The target is a homeodomain-like domain-containing protein from Streptosporangium, possibly a single domain of it. The binder is a nanobody, numbered sequentially along its chain.

Target sequence: MTEPERVPFLVPDHVTQLIREHLVCITEIAERTQVTKQAVSQWVDRYPEFADLIVVELGRGPLFWWPQVQALLAELGVPNRKAAEAQKKRHGRQGARS

Starting binder: EVQLVESGGGLVEAGGSLRLSCVASGLTRRIIVMAWFRQVPGQEREFVSHIIWDLGTTYYADSVKGRFTISRDNAKNAMYLQMNELKPDDTAVYYCAASTFLSLRVLSPEAYQFWGQGTQVTVSS

Modelled complex:
Amino acid sequence: MTEPERVPFLVPDHVTQLIREHLVCITEIAERTQVTKQAVSQWVDRYPEFADLIVVELGRGPLFWWPQVQALLAELGVPNRKAAEAQKKRHGRQGARS
Amino acid sequence: EVQLVESGGGLVEAGGSLRLSCVASGLTRRIIVMAWFRQVPGQEREFVSHIIWDLGTTYYADSVKGRFTISRDNAKNAMYLQMNELKPDDTAVYYCAASTFLSLRVLSPEAYQFWGQGTQVTVSS
């Protein structure tokens, strides 16, 4: 006795890869921009344009399309260079004798 | 909130070329993917090609691969379909489509939120 052959659902490989790489949560935005999760959350609260980029709202938080986030951050000038540099220095803290 | 307007359709002899245009207006910053579909009366809309708007990644149905080229012009918020080596089987109404999300069902019309009114392409033998 043979089972009927199942026809696979066709999803182009490039779609799956693009979603994995570019659909991002607040944590991933924070990592890519080298700021805290709290800073990213404040951007979403402060800038209506940022909230407008929410692709889908999940129980664990909103998801965004990373290229649109990048473009908006550049337009807004956020994070500023000082905040990004301070975040990097805190991460490497053994030299904090100043 | 996105409006799409196609143009460039017409009558062309087999082996000829046409270039379709789709101009997007409204909240275009939120578009993730744009696509071309085509429809013959009495049949469902058939996927032709799409482009991932911000990334430029393209994908084509097997029936048009090598003959059709999808492209975009960021300055004009326009998408194009260059159709070469046209065959009578390419005769259809061509639709521009767009979505603000990238669905796993991206080859299906169900994945697209916004549609143009269509432009007729007729290929004579």
């Amino acid at each position: 006795m043979t089972e009927p052959e199942r026809v696979p659902f066709l999803v182009p490989d490039h779609v799956t890869q693009l979603i994995r790489e570019h659909l991002v949560c607040i944590t991933e935005i924070a990592e890519r921009t080298q700021v805290t999760k709290q800073a990213v959350s404040q951007w979403v609260d402060r800038y209506p344009e940022f909230a407008d980029l929410i692709v889908v709202e999940l129980g664990r938080g909103p998801l965004f399309w990373w290229p649109q986030v990048q473009a908006l951050l550049a337009e807004l000038g956020v994070p500023n260079r000082k905040a990004a540099e301070a975040q990097k220095k805190r991460h490497g803290r053994q030299g904090a004798r100043s | 909130e996105v409006q799409l307007v196609e143009s460039g359709g017409g009558l062309v002899e087999a082996g000829g070329s046409l270039r379709l245009s789709c101009v997007a207006s409204g909240l275009t910053r939120r578009i993730i993917v744009m696509a071309w579909f085509r429809q013959v009366p009495g049949q469902e809309r058939e996927f032709v090609s799409h482009i991932i708007w911000d990334l430029g990644t393209t994908y084509y149905a097997d029936s048009v691969k090598g003959r059709f080229t999808i492209s975009r012009d960021n300055a004009k918020n326009a998408m194009y379909l260059q159709m070469n080596e046209l065959k009578p089987d390419d005769t259809a109404v061509y639709y521009c489509a767009a979505s603000t999300f990238l669905s796993l069902r991206v080859l299906s019309p169900e994945a697209y939120q916004f549609w143009g009114q269509g432009t007729q392409v007729t290929v004579s033998s």

The site is largely helical. It combines nonpolar target residues, including P12, V15, L18, I19, W65 and P67, with polar ones such as H14, Q68 and E75. Every structure and binding effect described here is computed, not measured. Each variant is made from the current lead, initially the starting binder, and compared with it.

## Variant 1: I52L+D54Y

For I52L+D54Y, both in CDR2, predicted binding to the target is lower. In the lead, binder I52 rests against target L18, and binder D54 against target P67. The variant cannot be placed reliably, so its contacts offer no explanation, and neither edit is carried forward.

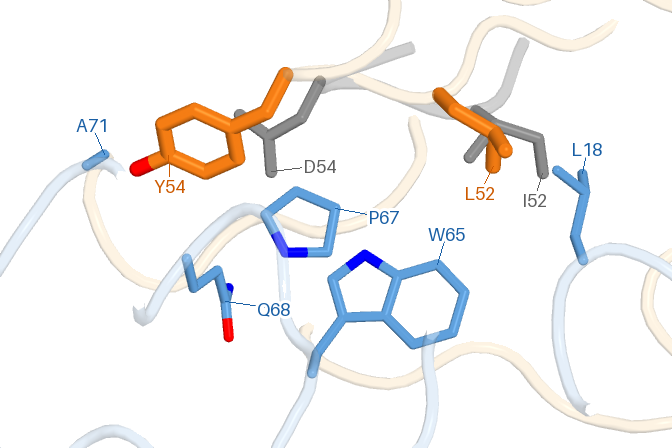
I52L+D54Y near target L18, W65, P67 and Q68, with old side chains in gray, new ones in orange and target residues in blue. Only one of the repeated predictions is pictured each time, with dashes for its possible hydrogen bonds; the text goes by what most predictions agree on, which may be fewer bonds.

## Variant 2: D54L

Following D54L, this binder is predicted to bind the target more strongly. The leucine keeps the contact with target P67 and also reaches Q68. A nonpolar side chain of this size plausibly suits the proline ring better than a carboxylate, which is costly to shield from water. This variant becomes the current lead.

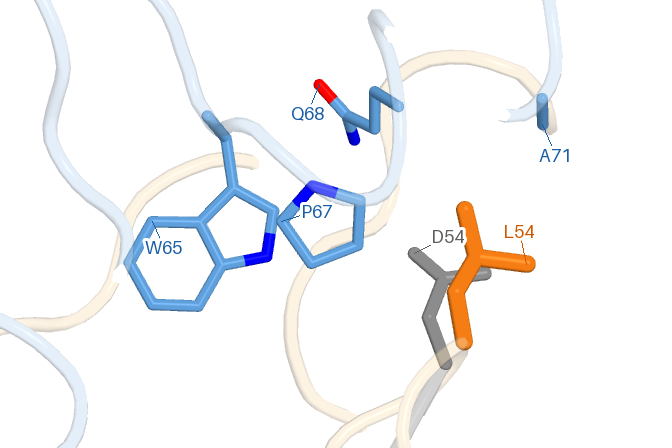
D54L beside target W65, P67, Q68 and A71.

## Variant 3: I52W+R105E

Against the target, I52W+R105E, in CDR2 and CDR3, makes for a better binder in the model. Where isoleucine met only target L18, tryptophan spans V15, L18 and W65 and hydrogen-bonds to H14. Binder position 105 gives up its hydrogen bond to the target's P8 backbone.

Elsewhere, binder R29 gains target E49, binder R30 loses its hydrogen bond to the target's D52 backbone, and binder L102 leaves target V15. The broad indole ring is a likely source of the gain, though the edits are not separated. Both are carried forward.

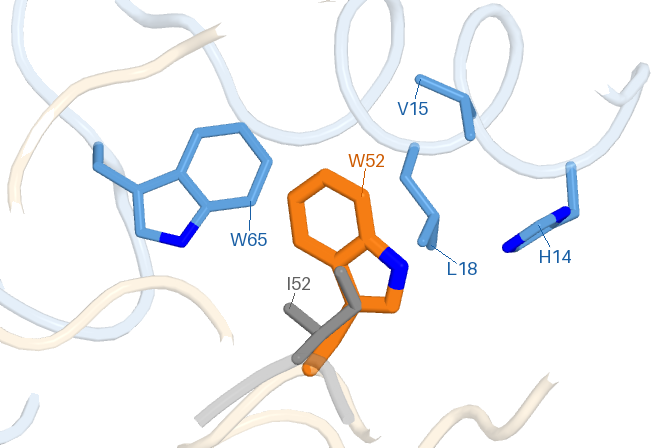
I52W among target H14, V15, L18 and W65.

## Variant 4: L107Y

In this model, L107Y in CDR3 appears to leave the binder no better or worse at binding the target. Tyrosine trades leucine's contact with target P12 for a hydrogen bond to H14, while binder Y59 also loses P12. The gain and losses may roughly cancel. The lead stands.

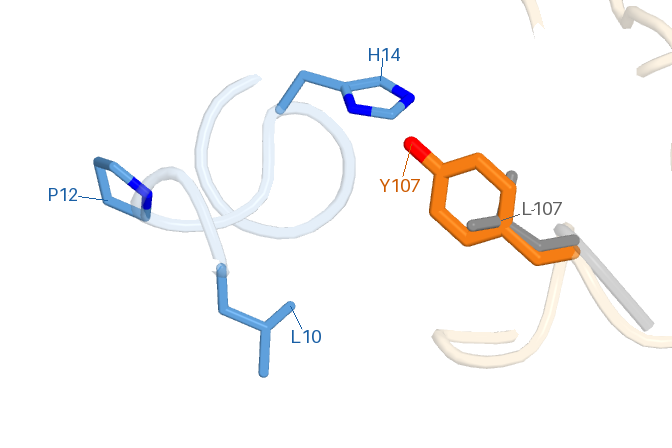
L107Y near target L10, P12 and H14.

## Variant 5: W52I+L54Q

With W52I+L54Q, predicted binding is greatly diminished. Binder position 52 again touches only target L18, giving up H14, V15 and W65, and glutamine at 54 keeps P67 but loses Q68. Binder L102 regains target V15, evidently without compensating. Both edits shrink the CDR2 footprint, which probably explains the decline, and both are dropped.

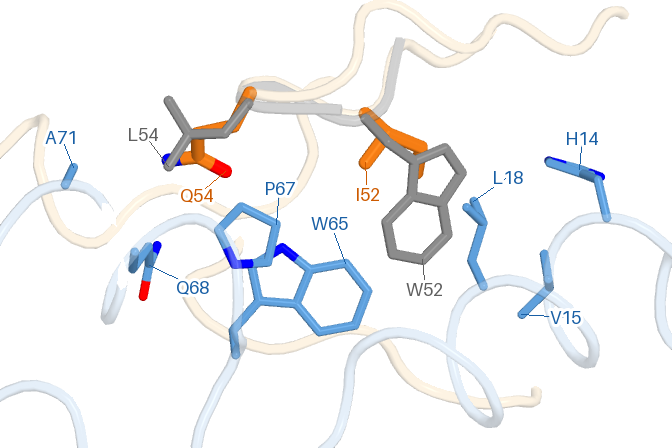
W52I+L54Q with target V15, L18, W65, P67 and Q68.

## Variant 6: F101L+L102Q+L107Y

For F101L+L102Q+L107Y, all in CDR3, predicted binding is much higher. Binder F101 had no stable contact, whereas L101 settles against target I19 and W65. Binder L102 used to cover those residues and L23; Q102 instead hydrogen-bonds to the target's V55 backbone. Binder Y107 lies against target P12 and H14 and hydrogen-bonds to the latter.

Binder I32 also gains target Q68, while binder H50 loses its hydrogen bond to target H14 and binder Y59 loses P12. Since L107Y alone changed little, the gain probably comes from positions 101 and 102: one takes over the nonpolar patch while the other adds a polar link. All three edits enter the current lead.

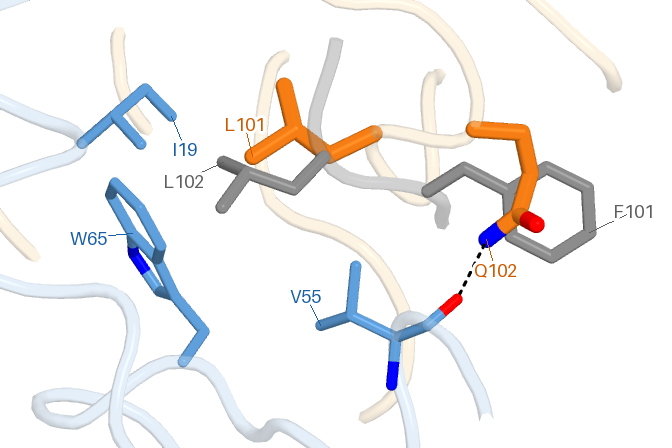
F101L and L102Q near target I19, V55 and W65, with the old binder superimposed on the new pose.

## Variant 7: Y59L+Y107F

Following Y59L+Y107F, in CDR2 and CDR3, the binder is expected to bind far more weakly. Both tyrosines touch target H14 in the lead, and these edits remove the ring at 59 and the hydrogen-bonding hydroxyl at 107. Weaker support around H14 is a possible cause, but no dependable pose emerges to confirm it. The lead is unchanged.

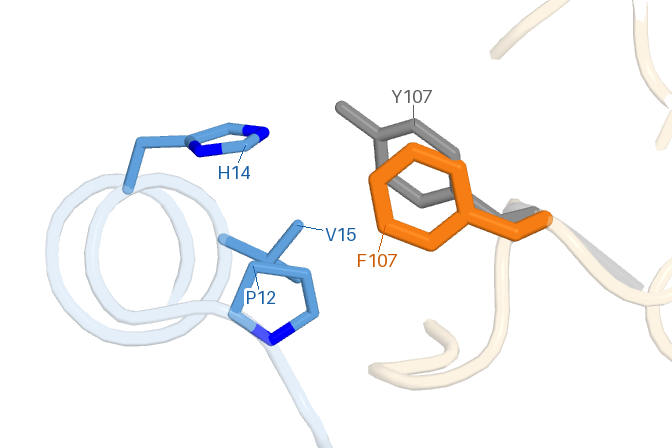
Y107F near target P12, H14 and V15, overlaid on the lead's pose.

## Variant 8: L101E

Against the target, L101E makes for a far worse binder by prediction. The model finds no convincing placement, but the lead suggests why: binder L101 sits on target I19 and W65, and a carboxylate there would lose water without gaining a countercharge. Leucine stays.

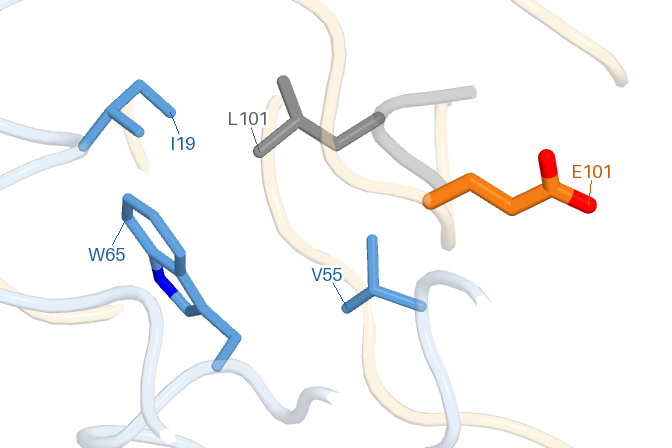
L101E by target I19, V55 and W65, overlaid on the lead's pose.

## Variant 9: R30G+L54Y+L101I

In this model, R30G+L54Y+L101I, with an edit in each CDR, appears to leave the binder much worse at binding. In the lead, binder R30 touches target D52 and hydrogen-bonds through its backbone to Q68. Glycine could loosen that loop, while the other edits reshape the contacts at target P67 and I19. With the pose uncertain, the cause cannot be assigned, and none is kept.

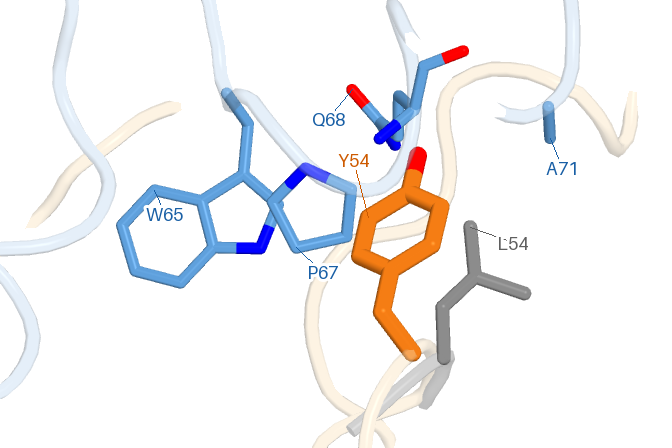
L54Y near target W65, P67, Q68 and A71, superimposed on the lead's pose.

## Variant 10: Y107L

With Y107L, computed binding is essentially preserved. Leucine retains target P12 but gives up both the contact and the hydrogen bond with H14. Together with variant 4, this suggests that the hydrogen bond adds little, perhaps because water satisfies those groups about as well. The lead keeps Y107.

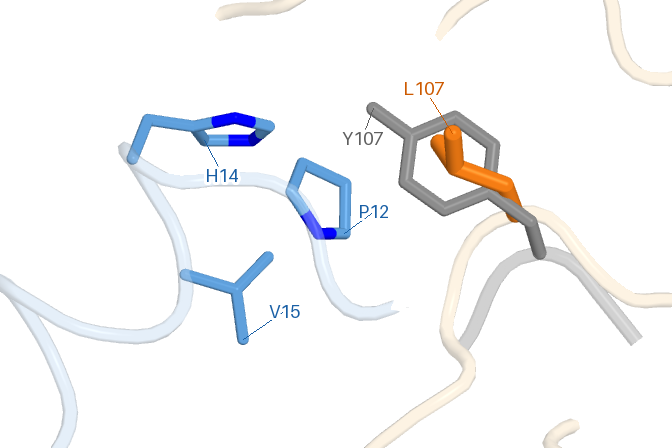
Y107L beside target P12, H14 and V15.

## Variant 11: Y59P

For Y59P, predicted binding is much lower. The edit removes the ring that lies against target H14, and the binder no longer has a well-defined position. Proline also lacks a backbone NH and may distort the strand at the end of CDR2, so the damage could involve the fold as well as the contact. Y59 is retained.

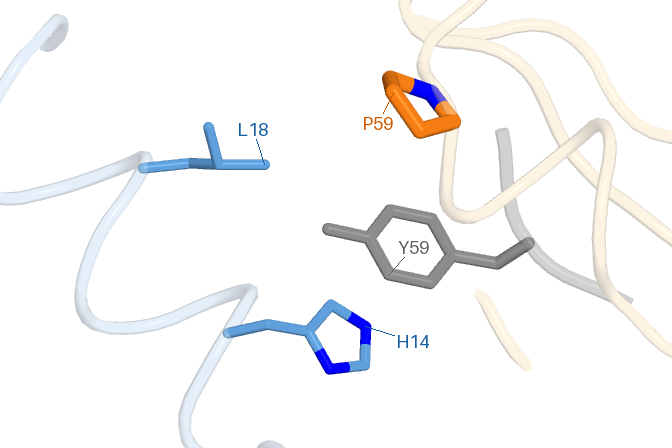
Y59P near target H14 and L18, overlaid on the lead's pose.

## Variant 12: R30E+T100N

Following R30E+T100N, in CDR1 and CDR3, modelled binding is far weaker. In the lead, binder T100 only grazes target V55, while binder R30 lies against the acidic target D52. Reversing that charge could cause repulsion, though there is no trustworthy pose to show it and T100N may contribute. Both edits are discarded.

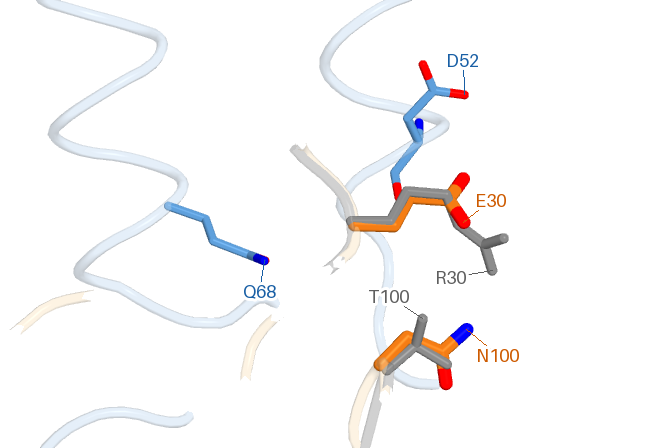
R30E+T100N with target D52 and Q68, superimposed on the lead's pose.

## Variant 13: L101V+Q102Y

Against the target, L101V+Q102Y is predicted to make a much worse binder. Valine may be too short to cover target I19 and W65 as leucine does, and tyrosine replaces the amide that reaches the target's V55 backbone. Either could matter, but the new contacts are unresolved. The lead stands.

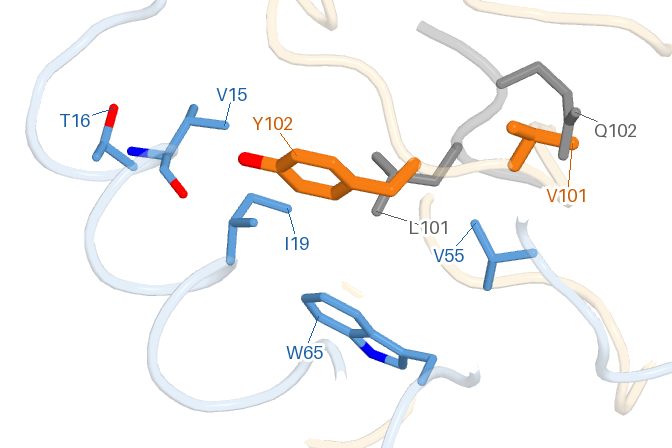
L101V+Q102Y near target I19, V55 and W65, overlaid on the lead's pose.

## Variant 14: L54Y+Y59L

In this model, L54Y+Y59L appears to leave the binder far worse at binding, and it cannot be positioned reliably. Tyrosine may be too bulky beside target P67 and Q68, while leucine may cover target H14 less well than a ring. Each substitution has appeared in other weakened variants, but never alone. Neither is adopted.

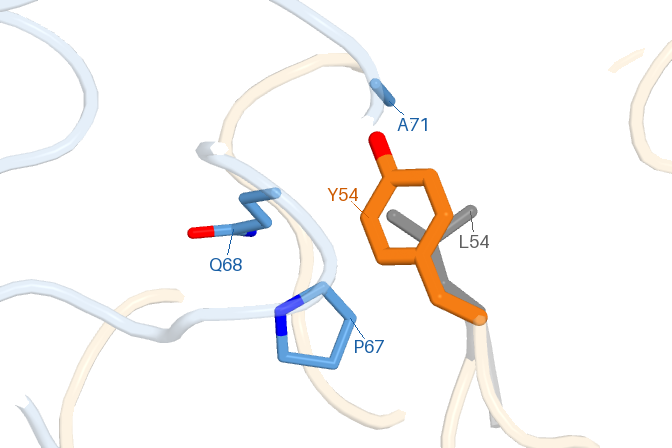
L54Y by target P67, Q68 and A71, overlaid on the lead's pose.

## Variant 15: I32L+L54V+Y107F

With I32L+L54V+Y107F, one edit per CDR, predicted binding is sharply diminished. In the lead, binder I32 meets target W65 and Q68, and binder L54 meets P67 and Q68. Since leucine is tolerated at 107, losing that hydroxyl seems an insufficient explanation. Altered shape around target Q68 is plausible, though no credible pose is available to check. The lead is unchanged.

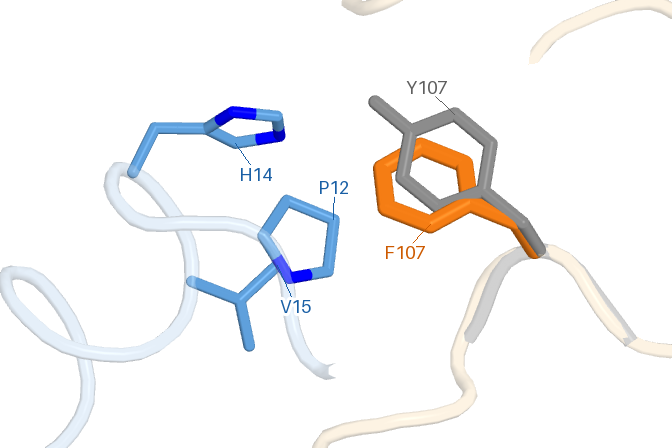
Y107F with target P12, H14 and V15, superimposed on the lead's pose.

## Variant 16: Y59Q+L101I

For Y59Q+L101I, expected binding is much lower. Glutamine removes the aromatic ring beside target H14, and isoleucine moves a branch closer to the backbone where leucine fits target I19 and W65. The placement is again uncertain, leaving each edit's share unknown. Neither is carried forward.

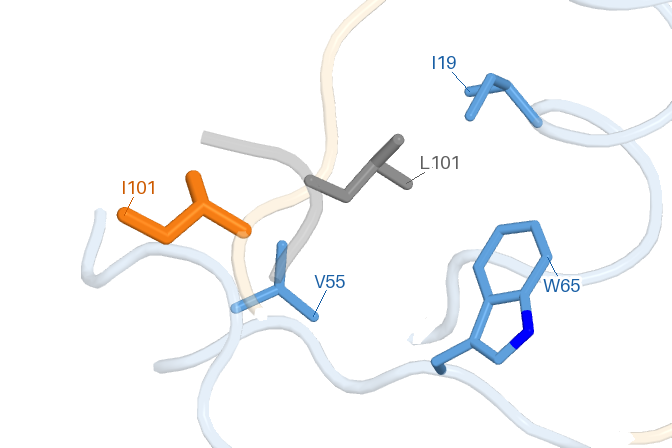
L101I near target I19, V55 and W65, overlaid on the lead's pose.

## The resulting design

The best design overall is variant 6, carrying I52W+D54L+F101L+L102Q+R105E+L107Y. It is predicted to bind far better than the starting binder, and its interface is modelled with confidence.

Final binder: EVQLVESGGGLVEAGGSLRLSCVASGLTRRIIVMAWFRQVPGQEREFVSHIWWLLGTTYYADSVKGRFTISRDNAKNAMYLQMNELKPDDTAVYYCAASTLQSLEVYSPEAYQFWGQGTQVTVSS

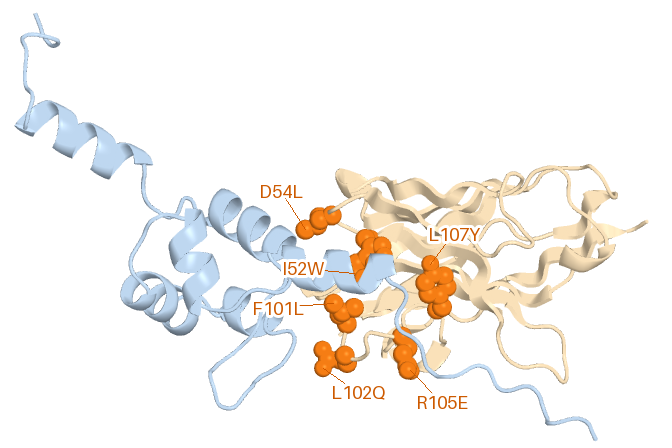
The whole complex, with the target pale blue, the binder pale orange and side chains that differ from the start as orange spheres.

The predictions favor close nonpolar coverage of the target's V15, L18, I19, W65 and P67. On the binder, that means a broad aromatic at 52, leucine at 54 and 101, and support from I32, L55 and L104. Glutamine at 102 supplies a hydrogen bond to the target's V55 backbone, and tyrosine at 59 covers target H14. Binder position 107 accepts either leucine or tyrosine.

The favored design also keeps CDR1 intact: binder residues 29 to 31 hydrogen-bond through their backbone to target Q68, R29 forms a salt bridge with target E75, and R30 lies against target D52.

The clearest things to avoid are a negative charge at binder position 101 and proline at 59. Replacing R30, putting tyrosine or valine at 54, or using isoleucine or valine at 101 also accompanies poorer predictions, although only in combination with other edits. Nonpolar character alone does not appear to be enough here, since side-chain shape seems to matter too.